The target is V-type ATP synthase subunit F from a Methanomicrobiales archaeon.

Target sequence: MKMAVLGDEDLVWGMMLAGIRKARITKGPDDTREALNEWLRSPEIGVILLAGYAADQVRPFLSTVRKSRRLYPLIIEIRDESRRESNQSDPVGSERMGGTHGEGSHG

Starting nanobody, numbered sequentially along the chain: QVQLVESGGGLVQAGDSLRLSCAASGRTFEDWSMGWFRQAPGKERERVASISWDGIRTDYADSVKGRFTISRDNAKRTLYLQMNTLKPEDTAVYYCAALTPTSAAYWGQGTQVTVSS

In silico complex, binder last:
Amino acid sequence: MKMAVLGDEDLVWGMMLAGIRKARITKGPDDTREALNEWLRSPEIGVILLAGYAADQVRPFLSTVRKSRRLYPLIIEIRDESRRESNQSDPVGSERMGGTHGEGSHG
Amino acid sequence: QVQLVESGGGLVQAGDSLRLSCAASGRTFEDWSMGWFRQAPGKERERVASISWDGIRTDYADSVKGRFTISRDNAKRTLYLQMNTLKPEDTAVYYCAALTPTSAAYWGQGTQVTVSS
């Protein structure tokens, strides 16, 4: 199974360095829902990394997905709201398959 | 399919300038988000610069700010990296990267830049 990432530029480019080949920089809530719908239909995708701000923009949609009782894909929200949302600061800055540097997570 | 081919690398002296190009083939280039990455011997690949799909946002690694400029020419389907005031620490293989509207990520094969002191 493969991983996909959806969010802002920093998250997406960072995850491309980690080897993710399904990646989208979202243009807004409609684009986020479109990407999620596409990936929910893709049996090869087991995990979706979703930027927290993007998840917030589509919360009702995510609730509907949870009601579907899917076992996969797992949708993991990547949070950095205290550093990213303190007067619109935008820091970030993971984890590869092999666990090279992911033990210091602060998501 | 999408193909990315970097060119313009070479051997230069510290303080020189060099311009890298990334020729893209495939579908509509102007909708792609693109970036330059590099990998020095013994180090992991790192982002050098990126440009958003709409062209409004650019970002640079701290080590190259003020010296490198990312740009694109949609008519030629080419991404550029202008590298000024080169330092030996900039020695690396430089890679072009792209994100297409279909959420697919692509890497080029790389071009070697060597900066001698």

All structures here are computed, and the binding outcomes are predictions drawn from them, not measurements.

## Editing M34

Is M34L likely to strengthen binding?

Result: Yes, likely. Methionine and leucine at this CDR1 position both only graze target W13, so the contacts don't explain the gain. This mutant becomes the baseline, the design the next edit builds on.

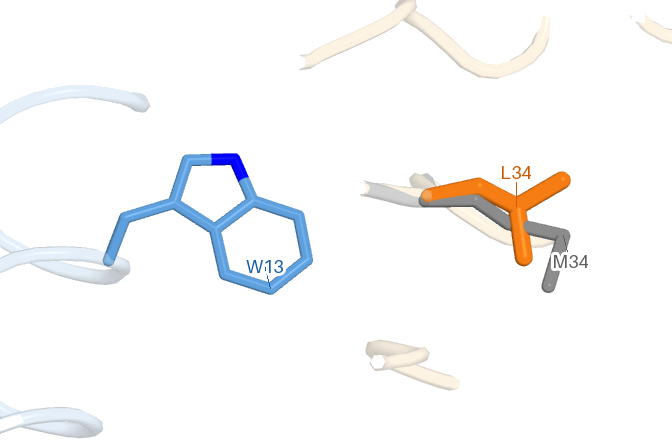
M34L near target W13, with the old binder overlaid on the new pose, the old side chain gray, the new one orange and target residues blue. The close-ups each come from a single predicted structure, whose polar contacts are dashed; only those that persist from model to model count as bonds in the text.

## Editing R57

Does R57T improve predicted recognition of the target?

Result: No, recognition worsens. The CDR2 arginine has no stable target contact, and threonine only brushes target E9. Losing a positive charge near an acidic residue may be the cost. R57 stays.

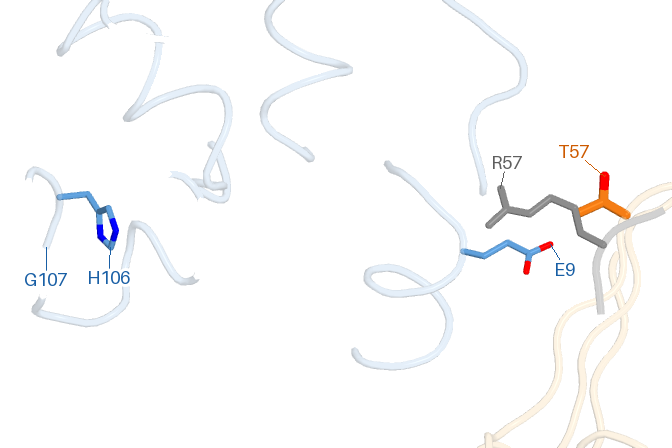
R57T, shown with target E9.

## Editing S52

Consider S52L. Does it raise, lower or preserve predicted binding?

Result: It raises it greatly. The CDR2 serine makes no lasting contact, whereas leucine packs against target E9. Glutamate has a nonpolar stretch behind its charged tip, and the larger leucine probably fills unused space beside it. L52 joins the baseline.

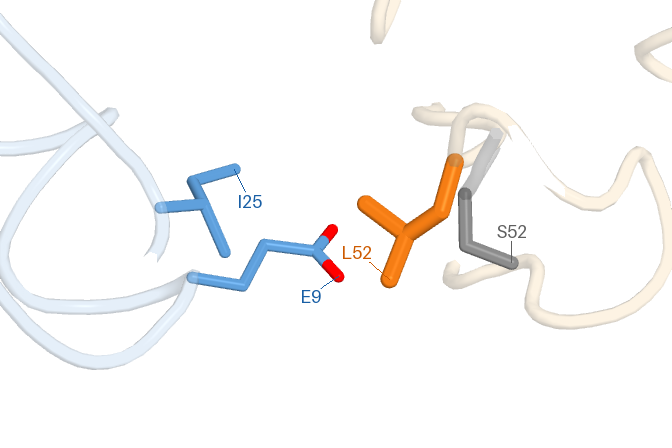
S52L with target E9 and I25.

## Editing G35

Should G35N be expected to gain binding?

Result: No, it is predicted to lose a great deal. Glycine in CDR1 just touches target W13, while asparagine packs against it, as binder S33 now does too. More contact need not mean a better fit: a polar amide may crowd the space the tryptophan ring needs. G35 stays.

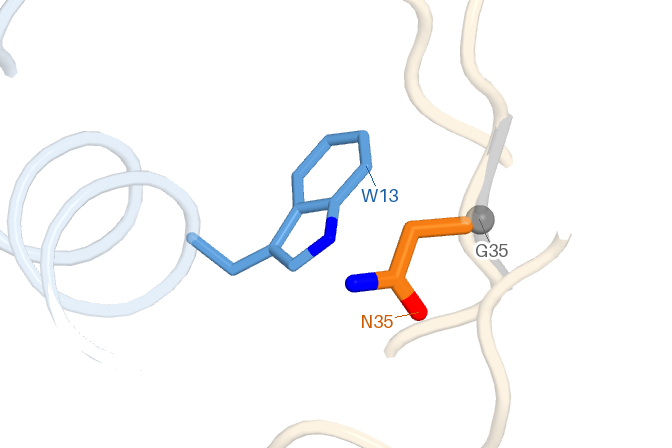
G35N beside target W13.

## Editing S33

Is S33D likely to tighten binding?

Result: No, it is probably neutral. The CDR1 serine grazes target W13 and I25. Aspartate packs against I25, but binder W53 loses its own contact with that residue, so the changes may cancel. The baseline keeps serine.

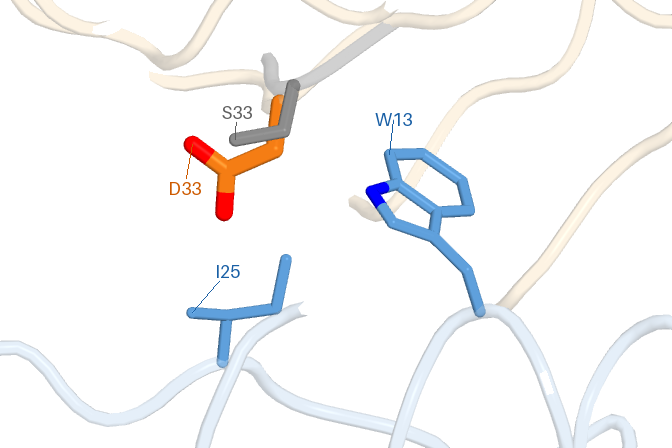
S33D with target W13 and I25.

## Editing S33, G35 and A104

Do S33G, G35R and A104T together improve predicted recognition?

Result: No, recognition worsens sharply. In the baseline, S33 and G35 lightly touch target W13, and A104 in CDR3 brushes target R21 and A23. The mutant cannot be placed reliably on the target. Given the asparagine result, a bulky arginine at 35 is a plausible culprit, but no edit is isolated. All three are dropped.

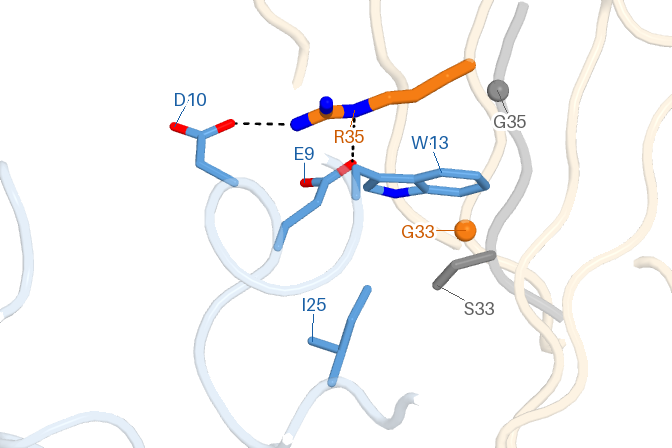
G35R and S33G with target E9, D10, W13 and I25.

## Editing D59, A97 and L99

Consider D59W, A97P and L99A together. Do they raise, lower or preserve predicted binding?

Result: They lower it. L99 in CDR3 packs against target V12, W13, M16, A23 and I25, and alanine keeps only W13 and I25. Binder S103 also loses its hydrogen bonds to target A23 and R24 and its packing on W39. Tryptophan at 59 removes a negative charge near target E9 and D10 but only grazes E9, while P97 touches the target as lightly as alanine does.

New contacts elsewhere, including a salt bridge from binder D31 to target K27, do not make up the difference. A weakened CDR3 grip may be responsible, though the edits cannot be separated. None is kept.

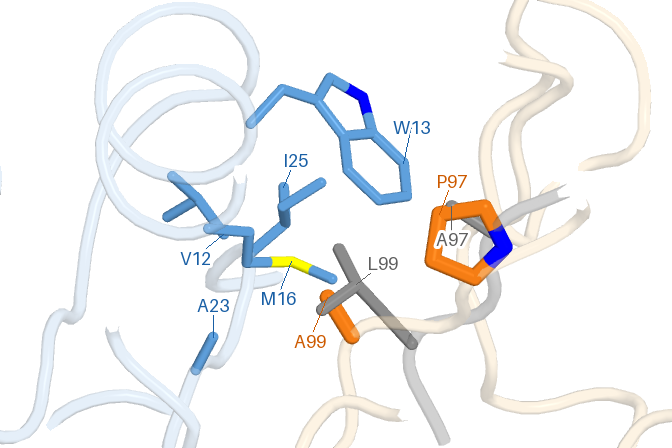
L99A and A97P with target V12, W13, M16, A23 and I25.

## Editing S33, S103 and Y106

Should the mutant with S33R, S103K and Y106N be expected to gain binding?

Result: No, the predicted loss is large. In the baseline, S103 in CDR3 hydrogen-bonds to target A23 and R24 and packs against R24 and W39, while S33 and Y106 make only glancing contacts. The mutant has no trustworthy pose. Two long, positive side chains may clash with a surface bearing R24 and K27, but the blame cannot be assigned. The baseline stands.

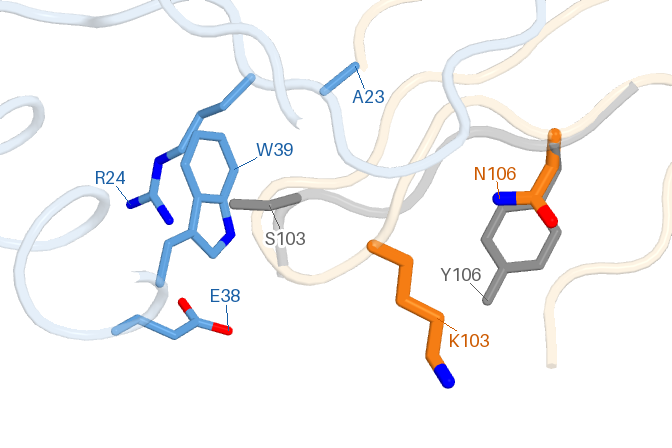
S103K and Y106N overlaid on the baseline pose, with target A23, R24, E38 and W39.

## Editing L99

Is L99W likely to strengthen binding?

Result: No, it probably weakens it severely. Leucine nestles among target V12, W13, M16, A23 and I25, and with tryptophan no dependable complex emerges. The double ring is presumably too big for this hydrophobic patch. Leucine stays.

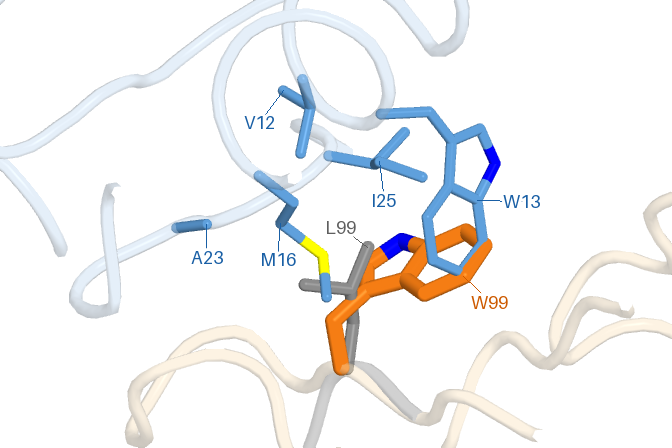
L99W overlaid on the baseline pose, with target V12, W13, M16, A23 and I25.

## Editing A105

Does A105G improve predicted recognition?

Result: No, recognition is about the same. The CDR3 alanine packs against target M16 and R21 and shares a backbone hydrogen bond with R21. Glycine loses the packing but keeps that bond and adds another to R21, while binder A97 settles against target W13. The trade appears even, and A105 stays.

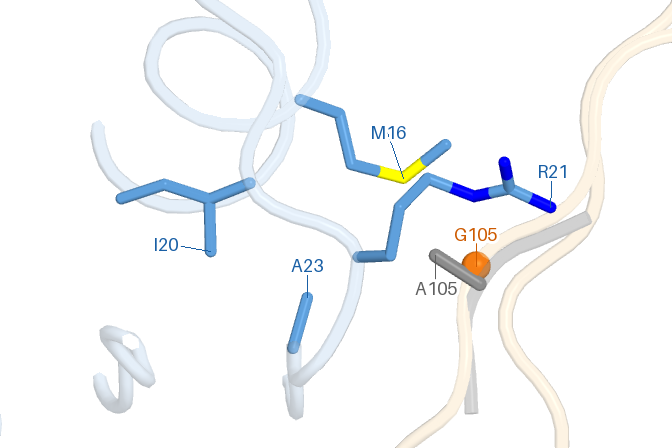
A105G with target M16, I20, R21 and A23.

## Editing D59

Consider D59A. Does it raise, lower or preserve predicted binding?

Result: It preserves it. The CDR2 aspartate lies near the like charges of target E9 and D10, and alanine makes no stable contact. Removing the apparent repulsion brings no clear benefit, suggesting that it costs little. D59 stays.

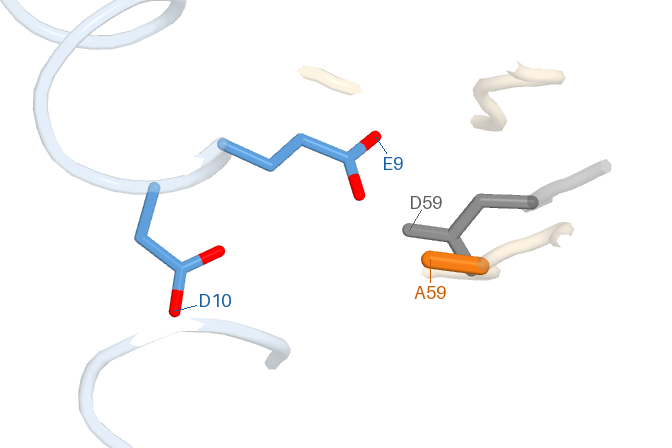
D59A with target E9 and D10.

## Editing S33

Should S33Y be expected to gain binding?

Result: No, it is predicted to lose heavily. Tyrosine packs against target W13 and I25, which serine only grazes. However, binder L52 loses its packing on target E9, and binder W53 loses I25. The ring seems to win its contacts by displacing CDR2, and the edit is dropped.

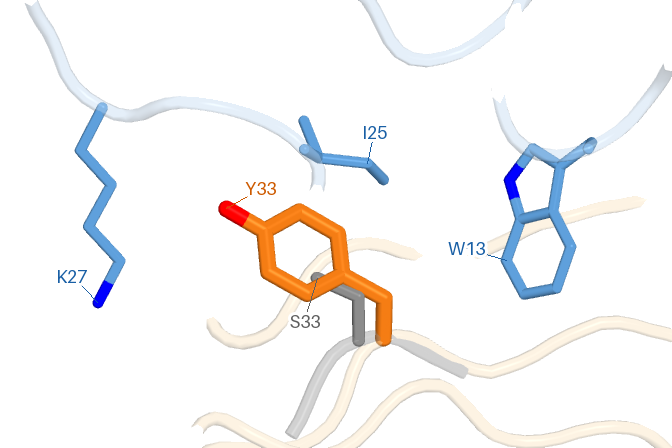
S33Y with target W13, I25 and K27.

## Editing S33

Is S33K likely to tighten binding?

Result: No, it probably weakens it greatly. Serine's light touch on target W13 and I25 gives way to a mutant with no reliable pose. Lysine may be too long for the space, and its charge could be unwelcome near target K27. This echoes the mutant containing S33R, and serine stays.

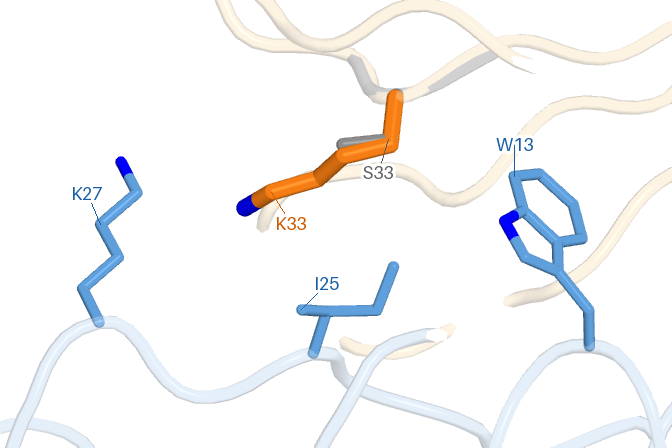
S33K overlaid on the baseline pose, with target W13, I25 and K27.

## Editing S33, L34 and D59

Do S33I, L34G and D59Q together improve predicted recognition?

Result: No, recognition is essentially unchanged. Isoleucine packs against target W13 and I25, glycine grazes W13 as leucine does, and glutamine replaces the like-charge pairing with a hydrogen bond to target E9. These gains could be minor, or offset by losing the leucine. None of the edits is carried forward.

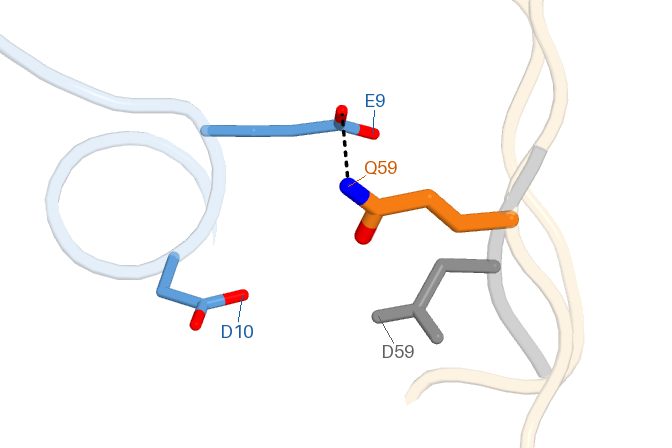
D59Q with target E9 and D10.

## Editing L99

Consider L99I. Does it raise, lower or preserve predicted binding?

Result: It raises it. Isoleucine keeps the packing on target W13, M16, A23 and I25 but gives up V12, so added contacts are not the explanation. It has leucine's size but branches closer to the backbone, which may suit the patch or steady CDR3. I99 joins the baseline.

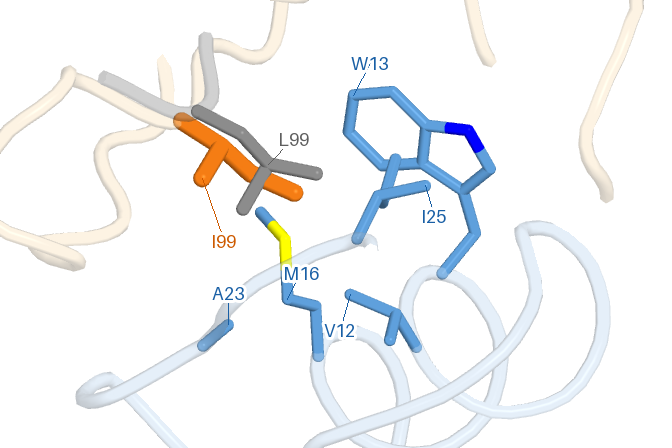
L99I with target V12, W13, M16, A23 and I25.

## Editing S103

Should S103T be expected to gain binding?

Result: No, it is predicted to lose binding. Serine shares a backbone hydrogen bond with target A23 and packs against R24 and W39. Threonine loses these contacts and merely brushes target R21 and A23. Its extra methyl group probably pushes the loop off the target's strand. S103 stays.

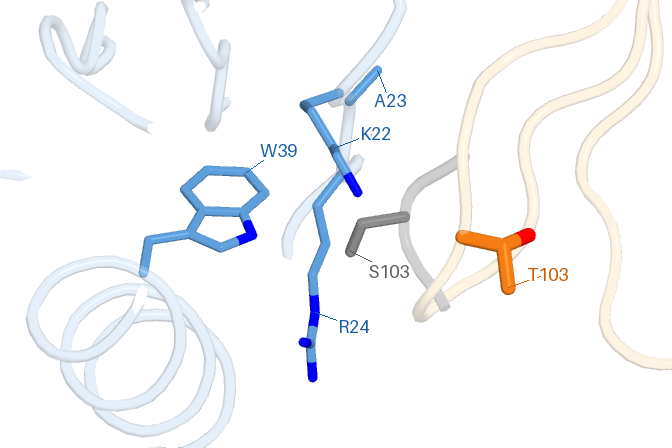
S103T with target K22, A23, R24 and W39.

## Editing S33, W53 and A104

Are S33D, W53Y and A104D together likely to strengthen binding?

Result: Yes, likely. Aspartate at 104 replaces alanine's glancing contacts with a salt bridge to target K22, and binder T102 gains a backbone hydrogen bond to that lysine. In CDR2, Y53 keeps tryptophan's packing on target K27 but loses I25, which D33 now packs against. S33D alone was neutral on an earlier baseline, and the K22 contacts are a plausible source of the gain, but no mutant isolates them. All three edits are kept.

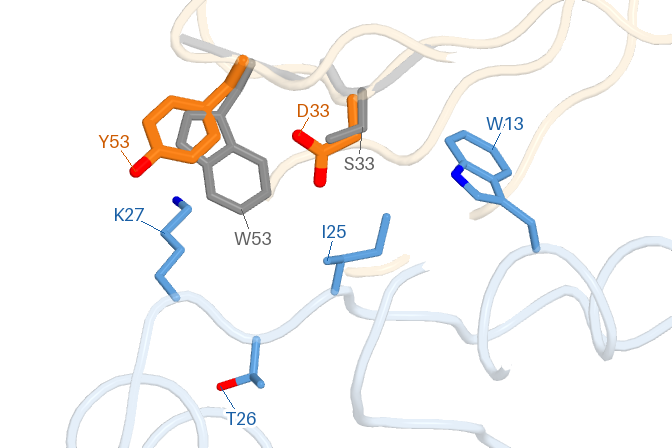
W53Y and S33D with target W13, I25, T26 and K27.

## The resulting design

The best design carries S33D, M34L, S52L, W53Y, L99I and A104D. Its interface is modelled with confidence, and it is predicted to bind far better than the starting nanobody.

Final sequence: QVQLVESGGGLVQAGDSLRLSCAASGRTFEDWDLGWFRQAPGKERERVASILYDGIRTDYADSVKGRFTISRDNAKRTLYLQMNTLKPEDTAVYYCAAITPTSDAYWGQGTQVTVSS

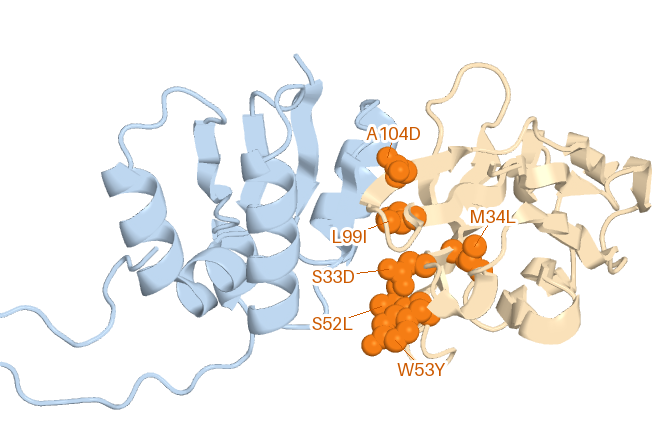
The final complex, with the target pale blue, the binder pale orange and side chains that differ from the start as orange spheres.

## What this target wants

The predictions favor hydrophobic cover for the target's helical W13, M16 and L17, supplied by binder F37, R45, R47, I99 and W107. Position 99 does best with a medium aliphatic side chain, isoleucine ahead of leucine, while tryptophan fares badly.

Along the target's strand, the predictions favor keeping the backbone bonds from binder S103 to target A23 and binder A105 to target R21. Serine beats threonine at 103, while 105 accepts alanine or glycine. Aspartate at 104 pairs with target K22, though its benefit appears only in combination.

Near target E9 and D10, leucine at binder position 52 gives the largest predicted gain from a single edit. Binder R47 forms salt bridges with both acids, arginine outperforms threonine at 57, and removing the charge at 59 makes little difference.

In CDR1, the predictions favor leucine over methionine at 34, glycine at 35 and a compact residue such as serine or aspartate at 33. They argue against tyrosine or lysine at 33 and asparagine at 35: around target W13, leaving room appears to matter more than adding contacts.